Scientist: The target is the HAD-IB family hydrolase from Robiginitomaculaceae, possibly one domain of it.

Target sequence: MRWSLMRRTRPDLEKMAGAFADAEIRSGLRPGGRAALAYHRDRGDHILIASAGVDLIVGPIAERLKVDGVVCTQMAWKADRLEDRFASENCYGDAKRAAVTSYLIANNLTGPTVFYTDSRADFALLPIMDQTIVVDPKAKTRADAQNLSLPIQHWAKSEGGFEPAPQMTKS

Starting antibody, VH and VL, each numbered sequentially: VH: EVQLVESGGGLVQPGGSLRLSCAASGFTLNNYALDWVRQAPGKGLEWVADVNFYDGLIIYNQRFKGRFTLSVDRSKNTLYLQMNSLRAEDTAVYYCARKYQNKFGLDYWGQGTLVTVSS VL: DIQMTQSPSSLSASVGDRVTITCKASQDIMIFVAWYQQKPGKAPKLLIYSSFLLETGVPSRFSGSGSGTDFTLTISSLQPEDFATYYCQQLWDKPYTFGQGTKVEIK

Backbone model:
């Protein structure tokens, strides 16, 4: 969200973000991602998007995906105008872990968690998650996932990319 | 109940070979990695190698320079450590331990099997 | 390979004492550290994983902290059964190296 966006009203920015979200869902959501959403939705699981992206962008995507919650970076507004600051911390690394932790507590979400990520930056969240699947990693993140002995899936495949995480057992 | 049972240790001369076994039961391997860790008498712990059961990837401590090889028999839920060209410094208790994917610690250890390399 | 330097190598303490053991990594390893207790003739037992998470069944007098390169295991009130050797281990990059150990002896 750059300086050029500060000259637009909130309704205009929301309209632009809506058009962006439609395009991203059409072209950016991988077959494995669609399968994962369907799987968790059919089970009645609570689906949360945790993103370093800003609420202006992430919100419309989350609405169209019909997820149950969003944790992301909050933009600051003065009336209908975007300010050049965030209303919250950047939802990244340790801050993202803290925000997700607070979200789980506030919503009384005590069941097992499955975390999907393609980013090394999200490894800060591993301690608070029960299971993690690294999705479509680039070479560097793939090596990191292998060193951490984390499962990797390839959601860009047209079929069979998503496999549900194995049922969690006591250990 | 979770069990990791090591076997195959014993006395061997330098230059000899042994195959250690780790029989796993009471849990589903596909959520885990199994690690070999050794401890020389009166010494600290040394990581040897592991296998990630999610993808079958095996990684070795380079210190052993291809003298040690892991293999898996999925039908028996058993991990093997083939040790060749054994040296006196390989004398140790060899432990099998497990790592759950998202848990950064080895949360269950077998009781170990003793390998003694002596002329 | 990542080196884990553990301090002290040994210590003597009385029942009820607060004991602190430190481990320093040769590079940034985030929070990917575990702590183990080992008694003579026994396999190691996991106490703390992911730097600060307590393993199931481990008494709450044990705690872990740290990130980056400096990590600490604390026993808030030493008990007679805590006489043992303690090891840290990094799990960031293979080989998953251990510290050299800290022997805790009761006076």

Every structure and every verdict on binding here is computed; no measured affinity supports any of them. Round one takes this starting pair as the template and makes one mutation, VL Glu55 to Leu, in CDR-L2. What does it do?

Colleague: It is predicted to be deleterious, so Glu55 stays. The contacts don't readily explain why, since neither Glu55 nor Leu55 holds a steady contact with the target. Elsewhere, VL Lys94 loses a hydrogen bond to the backbone of the target's Gln146, while VH Asn52 and Tyr54 gain bonds at target Ser149.

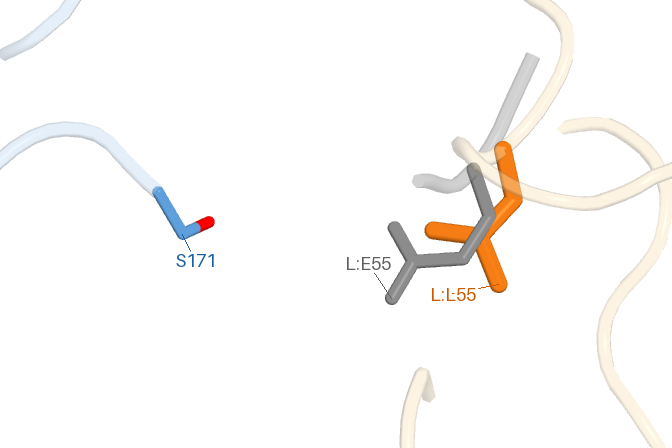
VL Glu55 to Leu near target Ser171, with the old side chain gray, the new one orange and the target blue. These views use one predicted model apiece and draw its polar contacts as dashes; the text goes by what most predictions agree on, which may be fewer bonds.

Scientist: Next, VH Asn30 to Leu, in CDR-H1. Does a nonpolar side chain help there?

Colleague: Predicted affinity is higher, and Leu30 joins the template. Asn30 only grazed the target's Pro166, a loop residue, whereas Leu30 packs against it. A nonpolar side chain probably suits proline better than a polar amide does. Neighboring VH Asn31 also gains a hydrogen bond to the backbone of target Gln167.

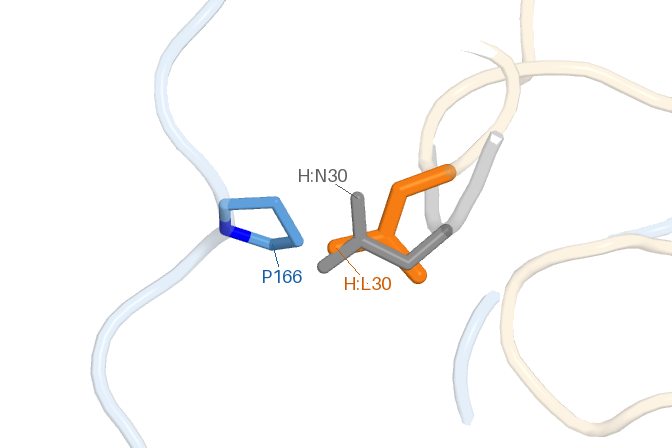
VH Asn30 to Leu beside target Pro166.

Scientist: With Leu30 in place, what about VH Gln101 to Ile, in CDR-H3?

Colleague: Inferior by the score, so Gln101 is kept. It packs on the target's Gln131 and Pro151 and hydrogen-bonds to the backbone of Thr132. Ile101 finds Ser149, Leu150 and Pro151 instead, but its hydrocarbon side chain can't make that hydrogen bond, which is the likely cost.

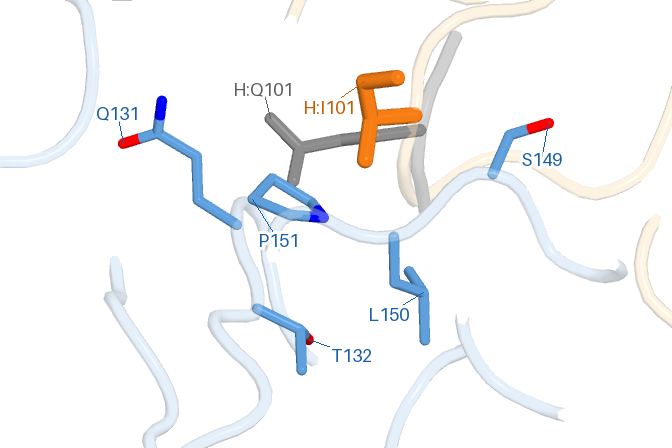
VH Gln101 to Ile, with target residues Gln131, Thr132, Ser149, Leu150 and Pro151.

Scientist: VH Gly26 to Lys, at the start of CDR-H1, adds a long, charged side chain. Is that felt?

Colleague: The predicted effect is neutral, and the template keeps Gly26. Glycine has only a glancing contact with target Ser171, and Lys26 makes no steady contact at all. With so little at stake here, a flat result is unsurprising.

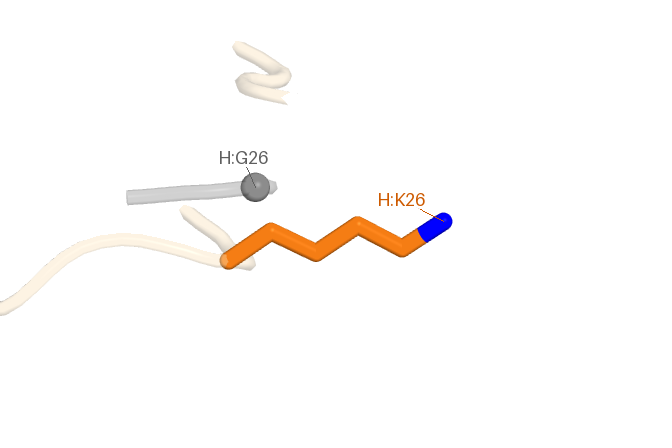
VH Gly26 to Lys, with no target residue close enough to be drawn.

Scientist: Then a charge in CDR-H2: VH Leu57 to Glu?

Colleague: That is expected to reduce affinity, and Leu57 remains. Leu57 packs on Gln146, in a helix of the target; Glu57 scarcely reaches it. Swapping a nonpolar side chain for a charged one probably gives up that packing without a new partner in return. VH Asn31 also loses its bond to Gln167.

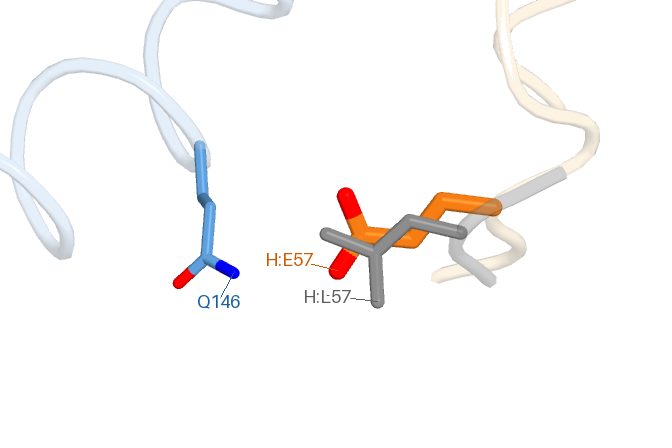
VH Leu57 to Glu near target Gln146.

Scientist: Nearby in the same loop, VH Tyr54 to Leu trades an aromatic ring for a smaller aliphatic side chain. How does it fare?

Colleague: Predicted affinity is lower; Tyr54 stays. The tyrosine packs on the target's Pro151 and Pro166 and hydrogen-bonds to Gln153. Leu54 keeps only the Pro151 packing. It has no hydroxyl and less surface, which plausibly accounts for the loss.

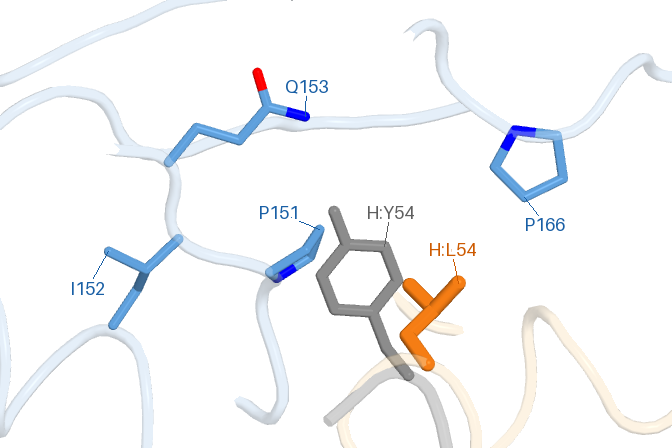
VH Tyr54 to Leu, with target residues Pro151, Ile152, Gln153 and Pro166.

Scientist: Now three mutations at once: VH Asn102 to Ser in CDR-H3, VL Phe32 to Pro in CDR-L1 and VL Ser50 to Gly in CDR-L2.

Colleague: Strongly deleterious, by prediction, and all three are dropped. VH Asn102 hydrogen-bonds to the target's Thr132 and to the backbones of Leu126, Met129 and Thr132; Ser102 retains only the Met129 bond. VL Phe32 packs on Phe123, Leu126 and Leu148, and Pro32 touches none of them steadily. Gly50 merely skims Pro127, where Ser50 packed. The shares can't be separated, but losing an amide and an aromatic ring together is a plausible cause.

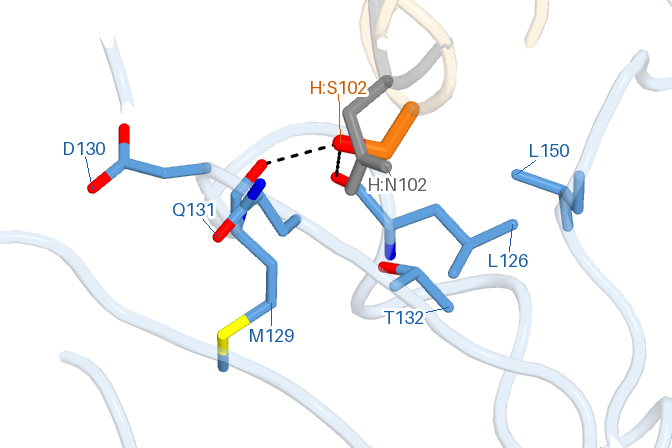
VH Asn102 to Ser, with target residues Leu126, Met129, Asp130, Gln131, Thr132 and Leu150.

Scientist: Another triple, all VH: Leu30 to Met, Tyr54 to Phe and Leu57 to Ser. The first two look conservative.

Colleague: The set is still inferior by the score, and the template doesn't change. Met30 packs on the target's Pro166 just as Leu30 does. Phe54 keeps a ring, now against Ser149, Leu150 and Pro151, but without a hydroxyl it loses the bond to Gln153. Ser57 drops the packing on Gln146. Either of those losses could contribute; this round can't say which matters more.

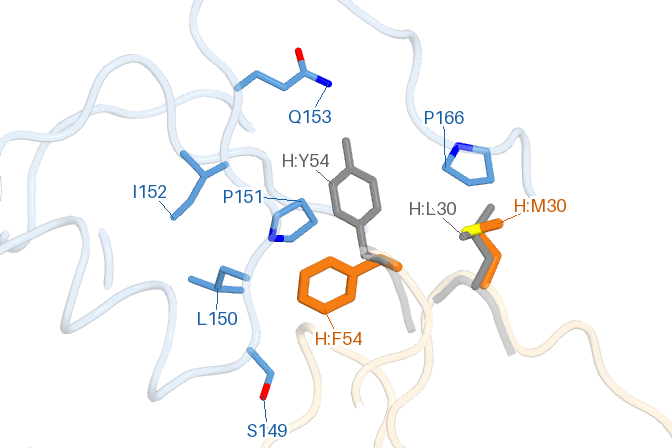
VH Leu30 to Met and Tyr54 to Phe, with target residues Ser149 to Gln153 and Pro166.

Scientist: What if positive charge is kept but reshaped? VH Lys99 to Arg and Tyr100 to Phe, both in CDR-H3, with VL Lys94 to Arg in CDR-L3.

Colleague: Predicted affinity is much lower, and none is carried forward. Lys99 hydrogen-bonds to the backbone of the target's Leu148, while Arg99 just brushes Ser149. Phe100, lacking a hydroxyl, loses Tyr100's bond to the backbone of Asp130 and packs on Met168. VL Arg94 still bonds to Ser149 and to the backbone of Asn147, but not to that of Gln146. Matching charge evidently doesn't guarantee matching contacts, though the blame can't be divided.

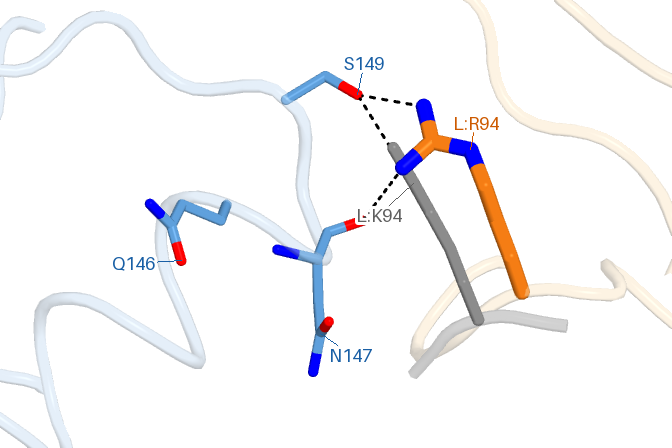
VL Lys94 to Arg, with target residues Gln146, Asn147 and Ser149.

Scientist: Three more in VH: Phe27 to Asn and Ala33 to Gln in CDR-H1, plus Asn52 to His in CDR-H2. Do extra polar groups pay?

Colleague: Not by prediction: the combined effect is negative, and the template stands. Gln33 does gain a hydrogen bond to the target's Ser149, but His52 loses Asn52's bond to that residue's backbone, keeping only the packing. Asn27 makes no steady contact, and Phe27 had only a slight one with Ser171. VH Asn31 and Tyr54 also lose their bonds to Gln167 and Gln153. One new bond seems not to repay those losses.

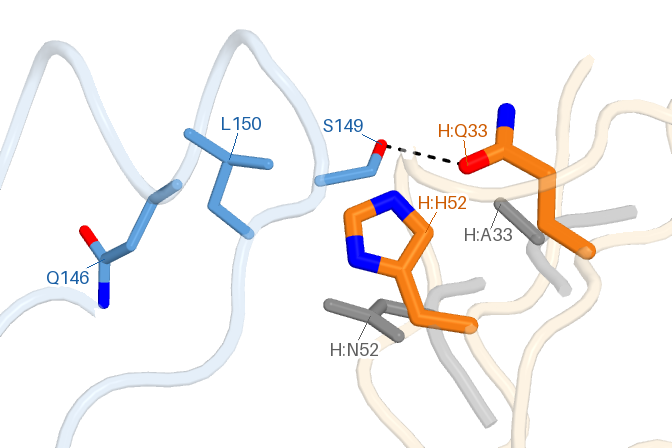
VH Ala33 to Gln and Asn52 to His, with target residues Gln146, Ser149 and Leu150.

Scientist: VH Tyr100 to Gly tests that CDR-H3 position by itself. What happens with no side chain?

Colleague: It is predicted to be deleterious, so Tyr100 is retained. Gly100 has nothing with which to replace the tyrosine's hydrogen bond to the backbone of the target's Asp130. VH Asn102 also loses its bond to the backbone of Met129. The missing side chain is the likely reason.

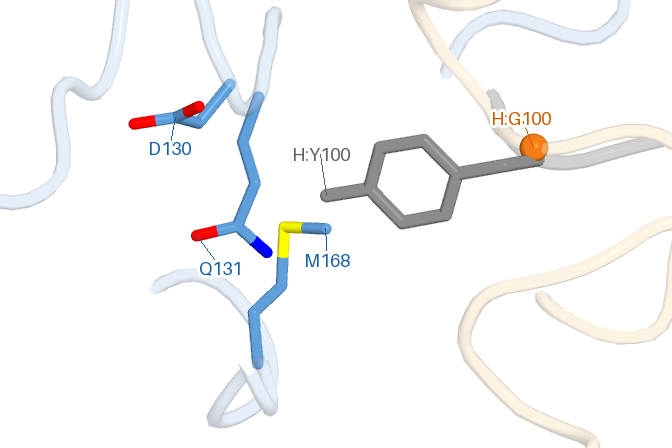
VH Tyr100 to Gly, with target residues Asp130, Gln131 and Met168.

Scientist: Next, VH Thr28 to Gln in CDR-H1, with VL Asp93 to Asn and Lys94 to Leu in CDR-L3.

Colleague: The predicted effect is strongly negative, and all three are discarded. Position 28 grazes the target's Thr169 either way, and Asn93 preserves Asp93's hydrogen bond to Asn147. The clearest direct change is at VL 94: Leu94 still packs on Asn147 but, being nonpolar, can't make the lysine's bonds to Ser149 and the backbone of Gln146. That makes it a suspect, not a proven culprit, as VH Lys99 loses its bond too.

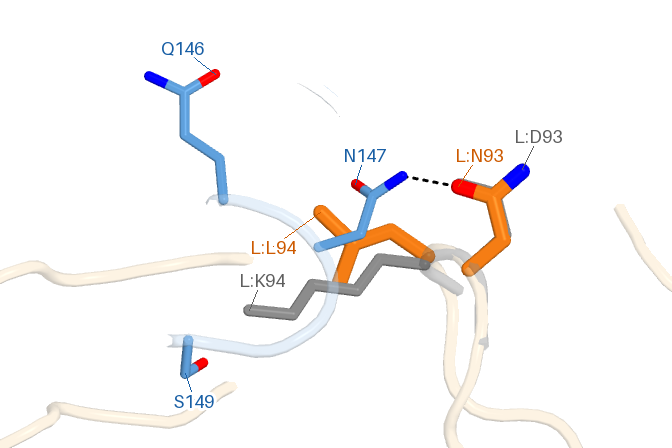
VL Asp93 to Asn and Lys94 to Leu, with target residues Gln146, Asn147 and Ser149.

Scientist: VH Lys99 to Leu, alone this time?

Colleague: Far inferior by the score; Lys99 stays. Here the effect belongs to one mutation. Leu99 has no polar group to bond with the backbone of the target's Leu148, and it finds no steady contact of its own. Several neighboring contacts shift as well, including the loss of VH Tyr54's packing on Pro166.

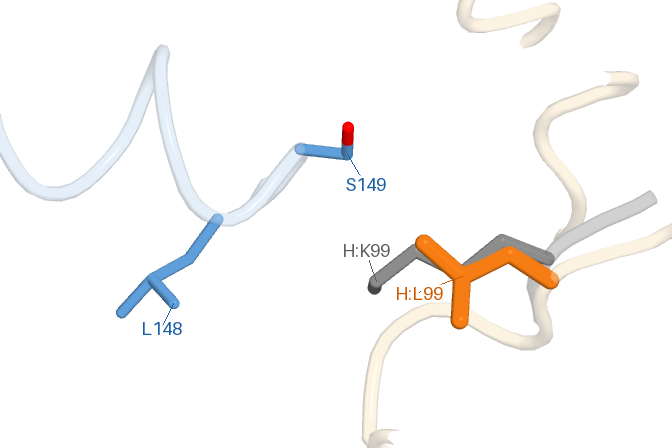
VH Lys99 to Leu, with target residues Leu148 and Ser149.

Scientist: Then VH Asp50 to Thr in CDR-H2 and Asn102 to Asp in CDR-H3, with VL Ile31 to Thr in CDR-L1.

Colleague: Together they are expected to reduce affinity sharply, and the template is unchanged. VH Asp102 still bonds to the target's Thr132, side chain and backbone, but loses the bonds to the backbones of Leu126 and Met129. Replacing a neutral amide with a negative charge probably suits this spot poorly. VL Thr31 has less hold on Pro127 than Ile31, and VH position 50 was marginal already.

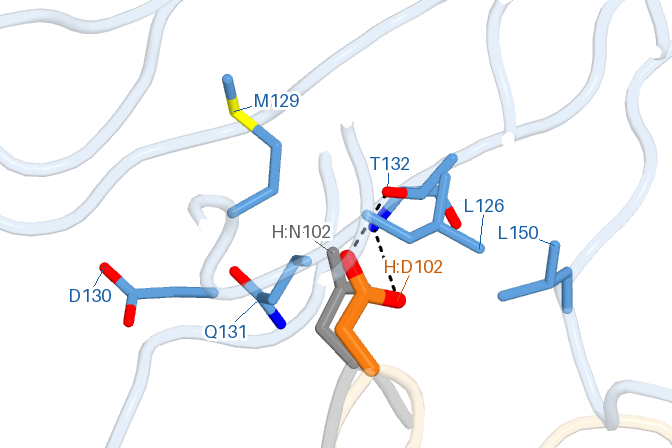
VH Asn102 to Asp, with target residues Leu126, Met129, Asp130, Gln131, Thr132 and Leu150.

Scientist: VH Lys99 to Leu returns, now with VH Thr28 to Tyr in CDR-H1 and VL Ile31 to Lys in CDR-L1. Can the partners rescue it?

Colleague: No, predicted affinity is still lower than the template's, and nothing is adopted. Tyr28 does pack on the target's Pro166, but Leu99 again lacks the bond to Leu148, the likeliest liability given its result alone. VL Lys31 gives up Ile31's packing on Pro127 for a faint contact with Arg97, another positive residue.

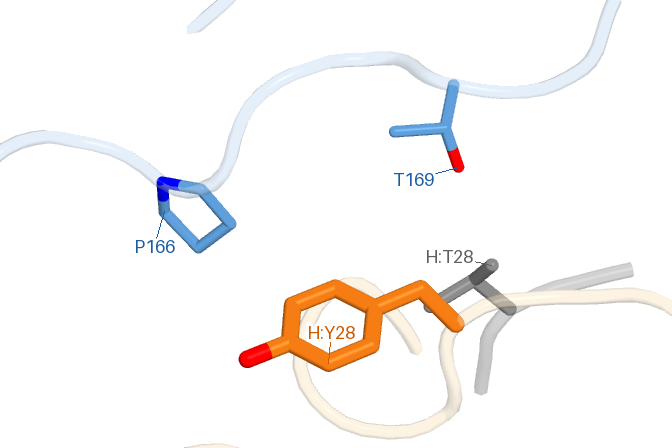
VH Thr28 to Tyr, with target residues Pro166 and Thr169.

Scientist: VH Gly26 to Leu in CDR-H1, VL Ile31 to Ala in CDR-L1 and VL Asp93 to Ser in CDR-L3?

Colleague: The trio is predicted to be beneficial, and all three join Leu30 in the template. The direct contacts don't explain it: Leu26 and Ala31 hold nothing steadily, and Ser93 only skims the target's Asn147, to which Asp93 had bonded. Gains appear nearby instead. VL Phe32 now packs on Pro127, the backbone of VL Lys94 bonds to Asn147, and VH Asn31 bonds to Gln131. Which mutation deserves credit is unknown.

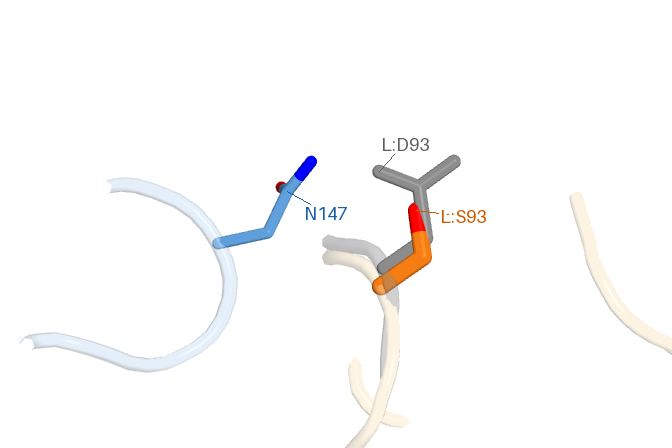
VL Asp93 to Ser near target Asn147.

Scientist: On that updated template, VH Tyr100 to Met in CDR-H3, VL Phe32 to Ser in CDR-L1 and VL Ser93 to His in CDR-L3?

Colleague: Much inferior by the score, and all three are rejected. VL Ser32 loses every contact Phe32 made with the target's Phe123, Leu126, Pro127 and Leu148. VH Met100 packs on Met168 but forfeits the tyrosine's bond to Asp130's backbone. His93 does pack on Asn147, evidently too little to compensate. Losing the large aromatic ring at VL 32 is a reasonable suspect, though not an isolated one.

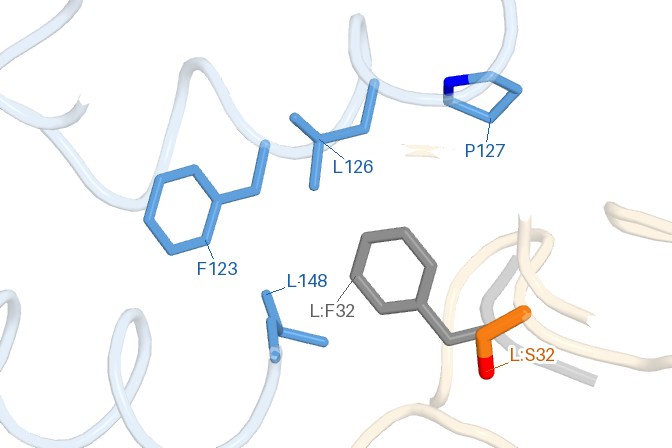
VL Phe32 to Ser, with target residues Phe123, Leu126, Pro127 and Leu148.

Scientist: So which design finishes ahead?

Colleague: The one from round sixteen, predicted to be superior to the start. It carries VH Gly26 to Leu and Asn30 to Leu, and VL Ile31 to Ala and Asp93 to Ser.

Final VH and VL: VH: EVQLVESGGGLVQPGGSLRLSCAASLFTLLNYALDWVRQAPGKGLEWVADVNFYDGLIIYNQRFKGRFTLSVDRSKNTLYLQMNSLRAEDTAVYYCARKYQNKFGLDYWGQGTLVTVSS VL: DIQMTQSPSSLSASVGDRVTITCKASQDIMAFVAWYQQKPGKAPKLLIYSSFLLETGVPSRFSGSGSGTDFTLTISSLQPEDFATYYCQQLWSKPYTFGQGTKVEIK

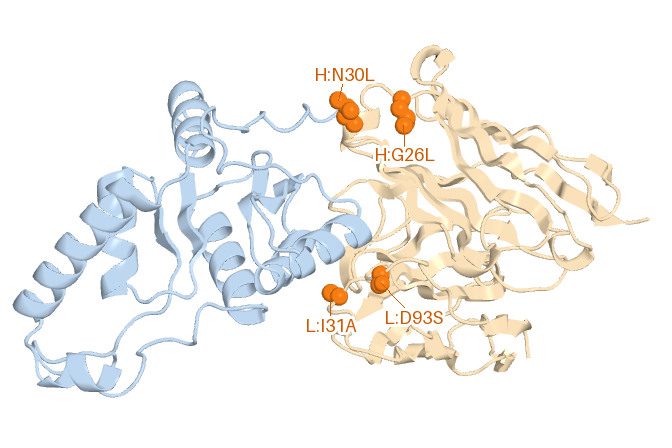
The whole final complex, with the target pale blue, the binder pale orange and the side chains that differ from the start as orange spheres.

Scientist: What does this target want from a binder, then?

Colleague: The predictions favor a polar CDR-H3 that bonds to the target's exposed backbone. Lys99 has the firmest support: leucine fails there alone, and arginine fails in a combination. Gln101 and Tyr100 are also backed by single mutations. Asn102 looks important, but serine and aspartate were tried only alongside other changes.

Around that core, the predictions favor nonpolar or aromatic packing: leucine at VH 30 against Pro166, leucine at VH 57 against Gln146, and tyrosine at VH 54, which adds a hydrogen bond to its ring. In VL, Phe32 and Lys94 appear valuable, the first for its broad nonpolar contact and the second for its polar bonds, though neither was tested alone.

What to avoid is removing a bonding group in CDR-H3, putting a charge at VH 57, or assuming that a similar residue will keep the same contacts. VL Glu55 is a caution too: it touches nothing steadily, yet leucine there is predicted to be worse.